Scientist: The target is a DUF1127 domain-containing protein from Bradyrhizobium: MSSAIELIVDGYARLKDRQSLEELRMHRRRLAVDLKARTGFDCRWSIAQVEQDIAVIEAGLETLSSPADRGQLPSQPIRRFAARA

The starting antibody Fv, numbered sequentially along each chain, is: VH: EVQLVESGGDLVKPGGSLKLSCAASGFDFDGYFMSWVRQTPDKRLEWVATILTDSPSKYYPDTVKGRFTISRDNAKNTLYLQMSSLKSEDTAMYYCTRNFWDDLGVDRFLDYWGQGTSVTVSS VL: NIMMTQSPSSLAVSAGEKVTMNCKSSQSLFSSAYNANFLAWYQQKPGQSPKLLIYWASTRYSGVPDRFTGSGSGTDFTLTISSVQTEDLAVYYCHQVKSYHNRTFGGGTKLEIK

This is the structural model for those sequences.
């Protein structure tokens, strides 16, 4: 059974949408940095979940062809997720 | 103290199957990605599999994909490697390894390695 | 696949000497997203399992003596031992982890102490 992040990443990878995957990775990296910077709270479980998301996104990015092999995407990113946390 | 203890290595014939186990202790096992790395008789190291903190997220090189399955039981702090369709080139020392919780958060480097369990595939 | 080539395959030095060994990848290991290189160095002493020495190309793992220095970027990396000690007798492996689906090790450099 695939996790939610795996389904999202597979969708973007099938569309060859590198930009959306890179944006998702950046969002998760920012969240991890914020969680790691909190004091007085044990955020280890939350950090581990975010780092798992990053790992899935990065594995998906690797499955894409070189930039020369993918078709040219629109200059605007494909808007599959309008709102993010 | 972090400990990783592999078991289940054996002599098997080509085409056979074998399941390796790795007992983990001294750390919060369910919060770490885990890997298997093998060392062939010529001393070369080859990454074999990585599993993230939950079971669907698993990665393999092409050399073992479809034949090997990494799995984990977080309640038992145990990592597994199910090997099938074994070939002579699978002969190696198999190490259980922990993915290091590194400062940039990608968790791809391997900080703790077990003692290894020996697998020999021979006619 | 990202191929990793180490040189020399072996070397022998006297205790106290400086040692340099090299690792070359067939593709850049640099990530602009992390501003860092996906390269590690491992030490395997005789009869032991490998141990992590250096990660992110130049960061020493906890407990690793400061005589071990990792350097380089892109495709060319170096492990330097500033003053070799007898317990440094080992095989040293570089390892790239930029590829999630094909993480590869170099063939190793065997260090002997005369």
């Amino acid at each position: 059974m695939s996790s939610a992040i795996e389904l999202i990443v597979d969708g973007y990878a099938r569309l060859k949408d590198r930009q959306s995957l890179e944006e998702l990775r950046m969002h998760r990296r920012r969240l991890a940095v914020d969680l790691k910077a909190r004091t007085g709270f044990d955020c280890r479980w939350s950090i581990a979940q975010v780092e798992q998301d990053i790992a899935v996104i990065e594995a998906g990015l690797e499955t894409l062809s070189s930039p020369a092999d993918r078709g040219q995407l629109p200059s605007q990113p494909i808007r599959r997720f309008a709102a993010r946390a | 103290e972090v400990q990783l203890v592999e078991s289940g290595g054996d002599l098997v014939k080509p085409g056979g199957s074998l399941k390796l186990s790795c007992a983990a202790s001294g750390f919060d096992f369910d919060g770490y990605f885990m890997s298997w790395v093998r060392q062939t008789p010529d001393k070369r190291l080859e990454w074999v599999a990585t599993i993230l903190t939950d079971s669907p997220s698993k990665y393999y090189p092409d050399t073992v994909k479809g034949r090997f399955t990494i799995s984990r039981d977080n309640a038992k702090n145990t990592l597994y490697l199910q090997m099938s369709s074994l070939k002579s080139e699978d002969t190696a020392m198999y190490y259980c390894t922990r993915n290091f919780w590194d400062d940039l958060g990608v968790d791809r480097f391997l900080d703790y390695w077990g003692q290894g369990t020996s697998v020999t595939v021979s006619s | 696949n990202i191929m990793m080539t180490q040189s020399p395959s072996s070397l022998a030095v006297s205790a106290g000497e400086k040692v340099t060994m090299n690792c070359k990848s067939s593709q850049s290991l640099f990530s602009s997203a992390y501003n860092a290189n996906f390269l590690a160095w491992y030490q395997q002493k005789p009869g032991q399992s490998p141990k992590l020495l250096i990660y992110w190309a130049s960061t020493r793992y906890s407990g690793v003596p400061d005589r071990f220095t990792g350097s380089g970027s892109g495709t060319d990396f170096t492990l330097t031992i500033s003053s070799v000690q007898t317990e440094d007798l080992a095989v040293y492996y570089c390892h790239q982890v930029k590829s999630y689906h094909n993480r590869t090790f170099g063939g190793g450099t065997k260090l002997e102490i005369k």

Where does it sit?

Colleague: On a helical face rich in glutamate, including target E51, E58 and E62, flanked by target R29, K36 and R44. All structures and binding outcomes here are computed estimates, not measurements.

Scientist: Take heavy-chain D54S with light-chain H101E. The aspartate hydrogen-bonds to target Q52; the histidine touches target A59 and bonds to E62.

Colleague: The pair comes out behind in the prediction, with no reliable pose. A glutamate beside target E62 may be repelled, though either mutation could be responsible.

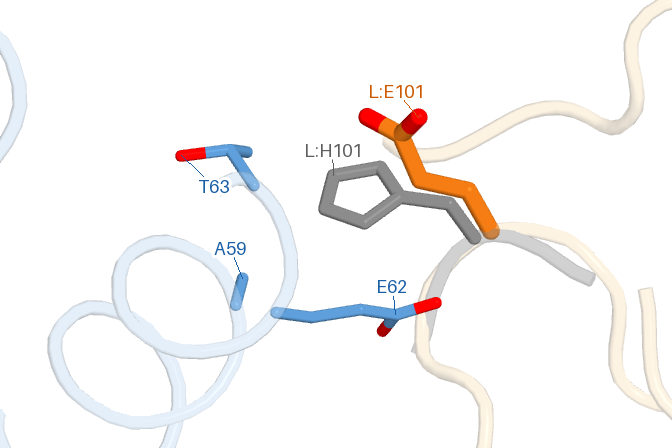
Light-chain H101E overlaid near target A59, E62 and T63, with the old side chain gray, the new orange and the target blue. Here and below, any dashes link polar atoms that lie close in one sampled model; the text follows the consensus of the predictions, so the two can differ.

Scientist: What about heavy-chain F33M and D107S? F33 rests on target Q52 and A55, while D107 lies near like-charged target E51.

Colleague: They are predicted to be harmful, and the placement becomes uncertain. Losing the flat ring may outweigh any relief of repulsion.

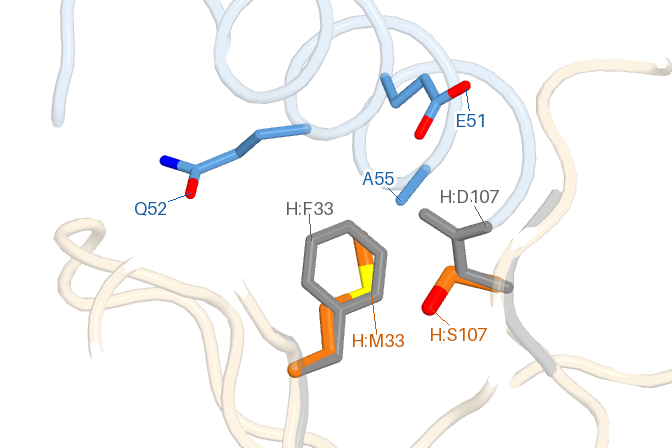
Heavy-chain F33M and D107S overlaid near target E51, Q52 and A55.

Scientist: And heavy-chain W101R with V106P? The tryptophan contacts target R44, I47 and E51; the valine grazes target E58.

Colleague: This comes out ahead in the prediction and becomes the parent. Arginine lies against target A48, and proline brushes E51 and E58. Heavy-chain D30 gains target W45, and heavy-chain D103 a backbone hydrogen bond with target K36. Positive charge may suit this acidic face, and proline may stiffen the loop.

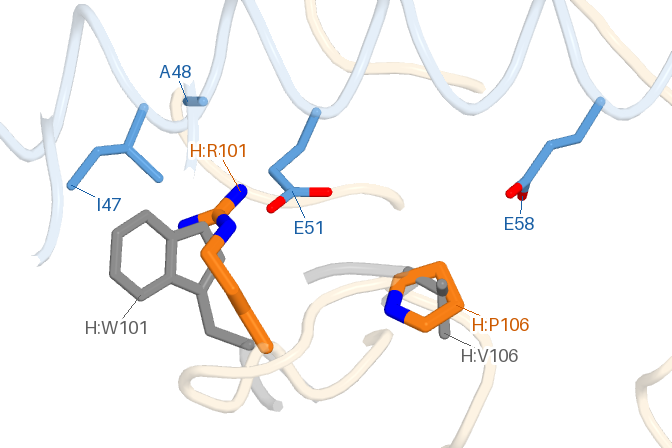
Heavy-chain W101R and V106P overlaid near target I47, A48, E51 and E58.

Scientist: Light-chain S99G and N102L? The serine hydrogen-bonds to target E62, which the asparagine only skims.

Colleague: Predicted to be harmful. The antibody sits differently, and neither new residue keeps a stable contact, perhaps because neither side chain can donate a hydrogen bond.

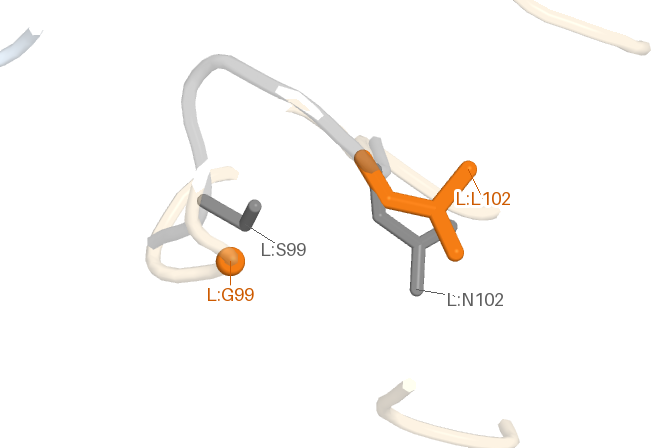
Light-chain S99G and N102L overlaid, with no target residue close enough to draw.

Scientist: Heavy-chain T53L and P56G? Threonine hydrogen-bonds to target Q52, and proline just reaches target E6.

Colleague: These come out far ahead in the prediction and carry forward. Leucine keeps the backbone bond and nestles against target A48, Q49 and Q52; glycine still grazes E6. Heavy-chain D30 loses target W45, and heavy-chain D54 its backbone bond. Broader packing plausibly compensates, although glycine's flexibility could contribute.

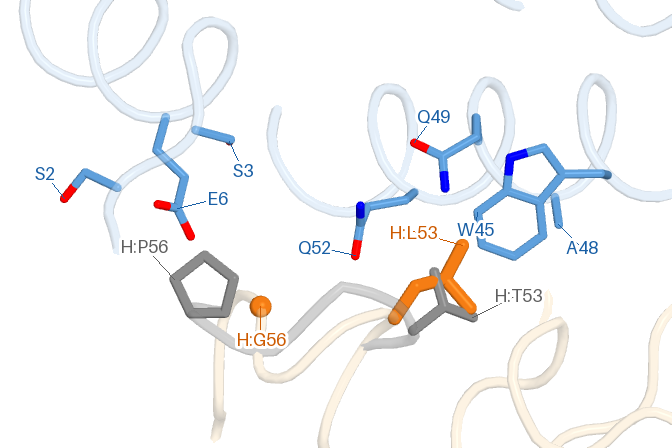
Heavy-chain T53L and P56G near target E6, A48, Q49 and Q52.

Scientist: Light-chain A33I and Y34G? Alanine's backbone bonds to target R29; tyrosine lies against R29 and hydrogen-bonds to target E58.

Colleague: The prediction puts them far behind, without a dependable pose. Glycine probably cannot replace a ring spanning both residues, and isoleucine may crowd the loop.

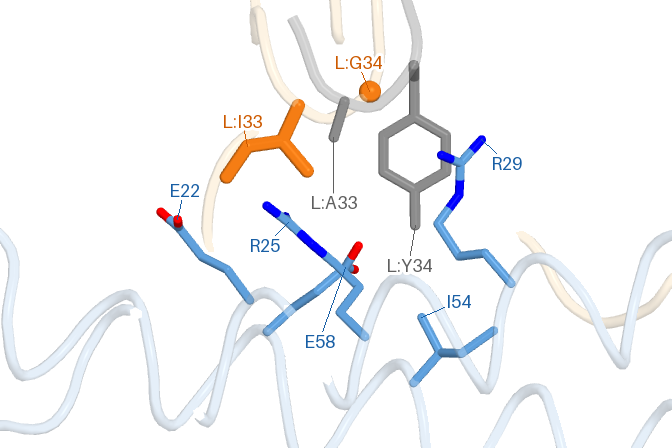
Light-chain A33I and Y34G overlaid near target R25, R29 and E58.

Scientist: Heavy-chain R108L with light-chain Y100F? Arginine forms a salt bridge with target E58. Tyrosine covers target A55, E58 and A59, bonding to E58 and, through its backbone, E62.

Colleague: Predicted to be very harmful, with no trustworthy pose. Both mutations remove a polar partner of target E58, which may leave its charge poorly satisfied.

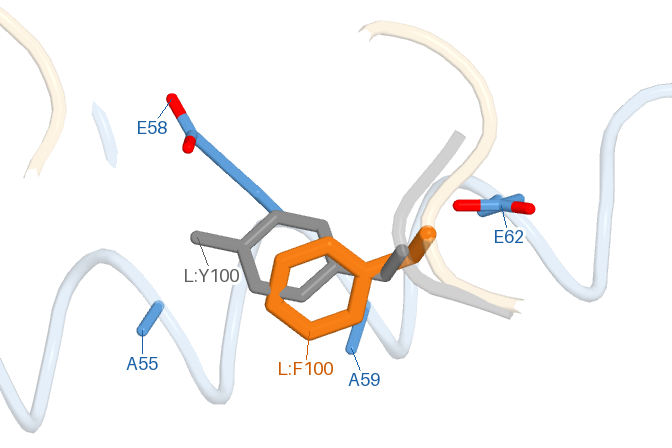
Light-chain Y100F overlaid near target A55, E58, A59 and E62.

Scientist: Heavy-chain G105D and D107W? Glycine lightly touches target K36 and E51, and aspartate now presses against E51.

Colleague: They fall far behind in the prediction, and no clear pose emerges. Added bulk may not fit, and the new aspartate would put another negative charge near target E51.

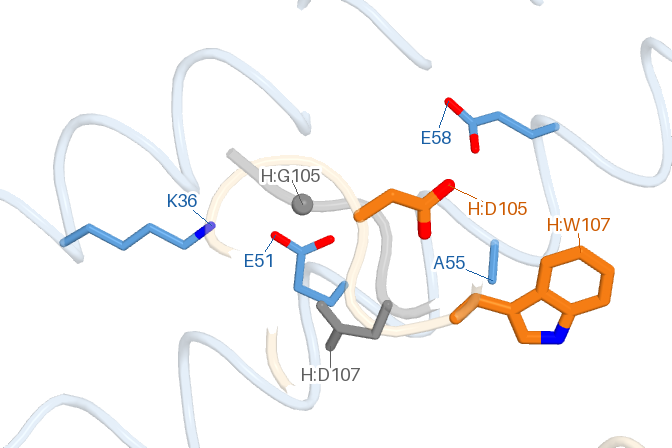
Heavy-chain G105D and D107W overlaid near target K36, E51 and E58.

Scientist: Light-chain S99G with Y100E? Both old residues bond to target E62, and the tyrosine also to E58.

Colleague: That is predicted to be very harmful. The pose changes: glycine has no lasting contact, and glutamate lands by target D17 and Q19. The original acidic patch probably repels it.

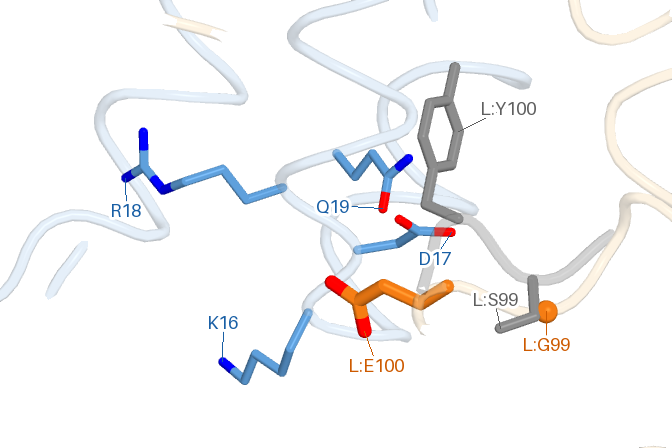
Light-chain Y100E and S99G overlaid near target D17 and Q19.

Scientist: Heavy-chain D107T and light-chain Y34S? The aspartate touches target E51, the tyrosine target R29 and E58.

Colleague: They come out far behind in the prediction. The pose shifts, and neither replacement holds a contact. Heavy-chain R101 gains a salt bridge to target E51, but packing on target A48 and Q49 is reduced. The shorter serine likely cannot span the tyrosine's site.

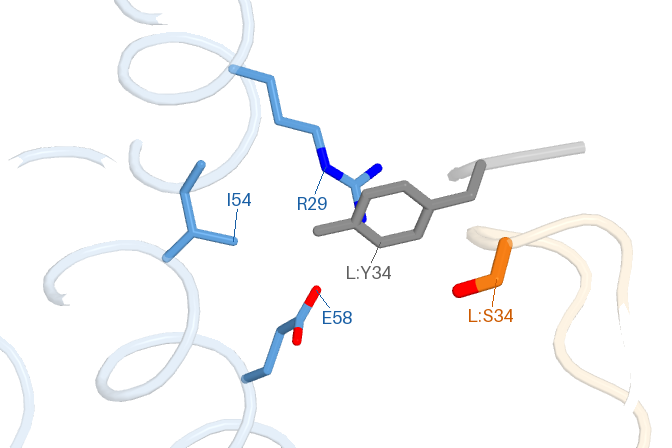
Light-chain Y34S near target R29, I54 and E58.

Scientist: Heavy-chain F33Y and D103Y? Phenylalanine rests on target E51, Q52 and A55; aspartate has the backbone bond with target K36.

Colleague: The prediction leaves them far behind. Heavy-chain Y33 bonds to the backbone of target Q52 instead of packing, and Y103 scarcely reaches target K36. Neighboring binder residues lose target A48, Q49 and A55. Despite new hydrogen bonds, the extra hydroxyl may disturb a snug fit.

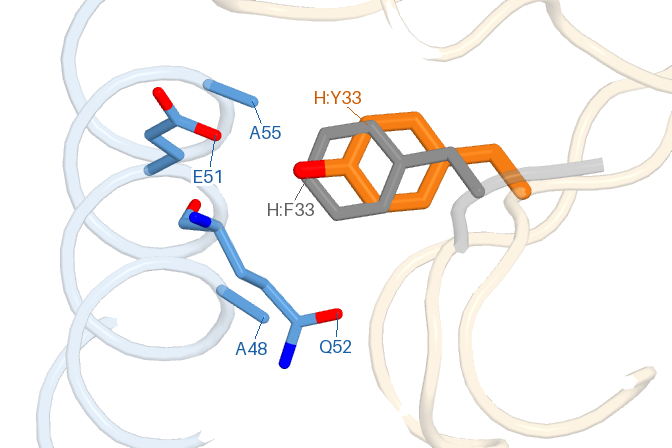
Heavy-chain F33Y near target E51, Q52 and A55.

Scientist: Heavy-chain P106Y with light-chain S99H? Proline brushes target E51 and E58; serine bonds to target E62.

Colleague: Predicted to be very harmful. Tyrosine adds no contact, histidine touches target E62 without bonding, and target E51 trades heavy-chain F33 for R101. The lost hydrogen bond or a looser loop could explain it.

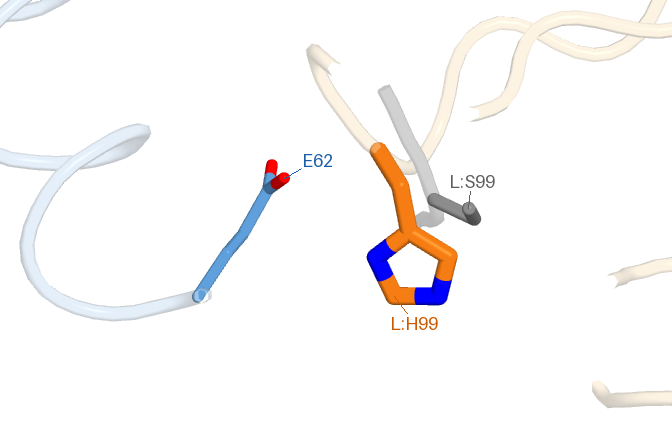
Light-chain S99H beside target E62.

Scientist: Heavy-chain L53F and R108L? Leucine sits against target A48, Q49 and Q52; arginine pairs with target E58.

Colleague: Far behind in the prediction, with the placement unresolved. R108L again removes the salt bridge, so phenylalanine's own effect is unclear.

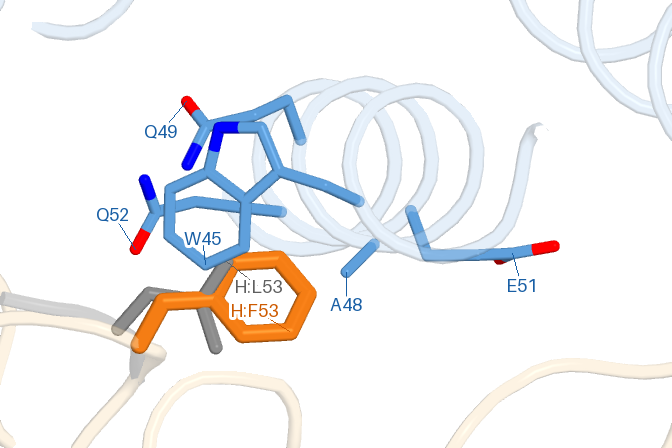
Heavy-chain L53F overlaid near target W45, A48, Q49 and Q52.

Scientist: Heavy-chain L53R with light-chain S99H, changing that same leucine and the serine bonded to target E62?

Colleague: This is predicted to be very harmful. Arginine keeps the backbone bond to target Q52 but packs only against A48, and histidine again makes no hydrogen bond. Both losses may matter.

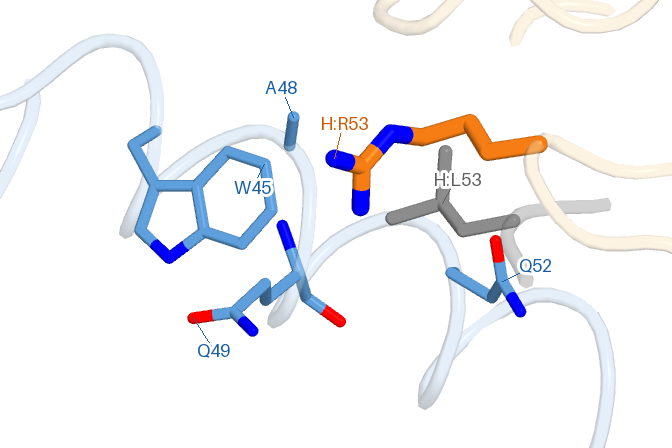
Heavy-chain L53R near target A48, Q49 and Q52.

Scientist: Heavy-chain R101F and light-chain A33E? Arginine touches target A48, and alanine's backbone bonds to target R29.

Colleague: They come out behind in the prediction. Yet phenylalanine contacts target R44 and A48, and glutamate adds salt bridges with target R25 and R29. The contacts don't explain this result.

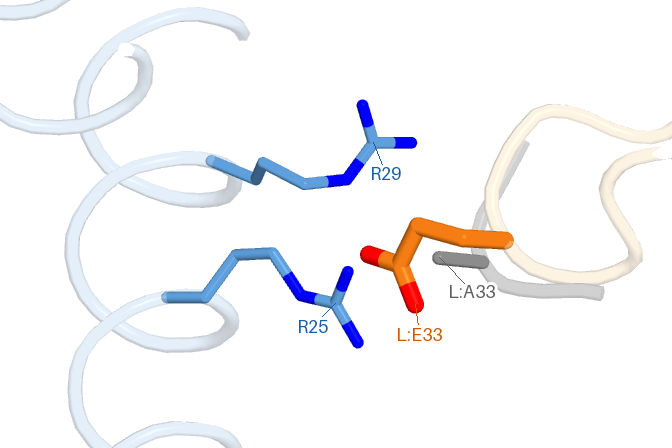
Light-chain A33E near target R25 and R29.

Scientist: Heavy-chain S57N with light-chain H101Y? Serine bonds to target E6; histidine touches target A59 and bonds to E62.

Colleague: The pair is predicted to be helpful and becomes the parent. Asparagine keeps the bond to target E6, while tyrosine trades hydrogen bonds for packing on target E62 and T63. The larger ring may cover the helix better, but neither mutation is isolated.

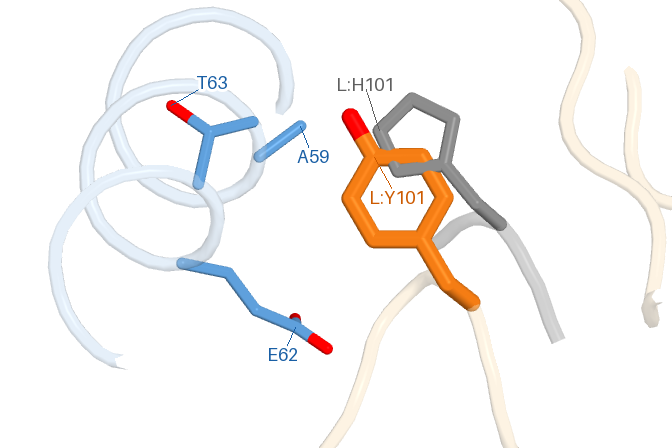
Light-chain H101Y near target A59, E62 and T63.

Scientist: Heavy-chain D103Q and light-chain Y34S? Aspartate has the backbone bond with target K36, and tyrosine spans target R29 and E58.

Colleague: This round comes out behind in the prediction. Glutamine keeps the bond and adds packing. Serine bonds to target R29 but misses E58, which light-chain Y100 now hydrogen-bonds. The missing ring is again a plausible cost.

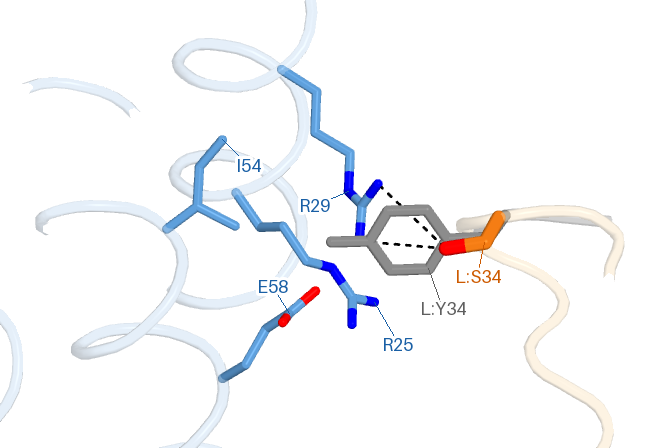
Light-chain Y34S near target R25, R29 and E58.

Scientist: Which design leads overall?

Colleague: The one with heavy-chain T53L, P56G, S57N, W101R and V106P plus light-chain H101Y. It is far ahead of the start in the prediction, with a confidently modelled interface: VH: EVQLVESGGDLVKPGGSLKLSCAASGFDFDGYFMSWVRQTPDKRLEWVATILLDSGNKYYPDTVKGRFTISRDNAKNTLYLQMSSLKSEDTAMYYCTRNFRDDLGPDRFLDYWGQGTSVTVSS VL: NIMMTQSPSSLAVSAGEKVTMNCKSSQSLFSSAYNANFLAWYQQKPGQSPKLLIYWASTRYSGVPDRFTGSGSGTDFTLTISSVQTEDLAVYYCHQVKSYYNRTFGGGTKLEIK

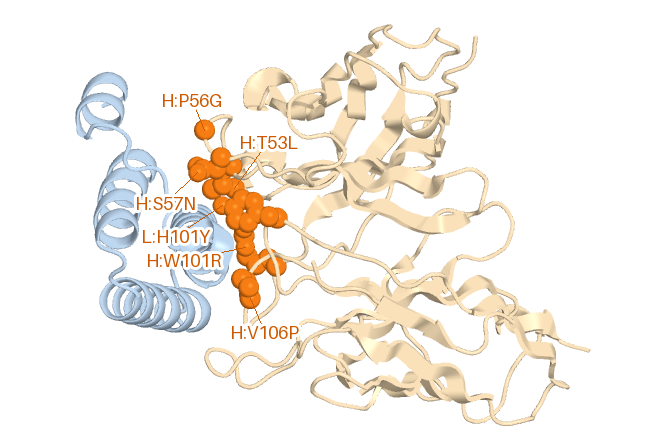
The final complex, target pale blue and binder pale orange, with changed side chains as orange spheres.

Scientist: So what does this target want?

Colleague: The predictions favor close packing along target A48 to A55, from heavy-chain F33, L52 and L53, with arginine at heavy-chain 101. They favor polar partners for the glutamates: heavy-chain R108 and light-chain Y34 for target E58, light-chain S99 for E62, and heavy-chain N57 for E6. Tyrosines at light-chain 100 and 101 cover the helix from target A55 to T63.

They disfavor new acids facing those glutamates, shrinking light-chain Y34, and adding bulk at heavy-chain 105 to 107. Extra salt bridges alone guarantee no predicted gain. Since every mutation comes paired, each single-position preference remains an inference.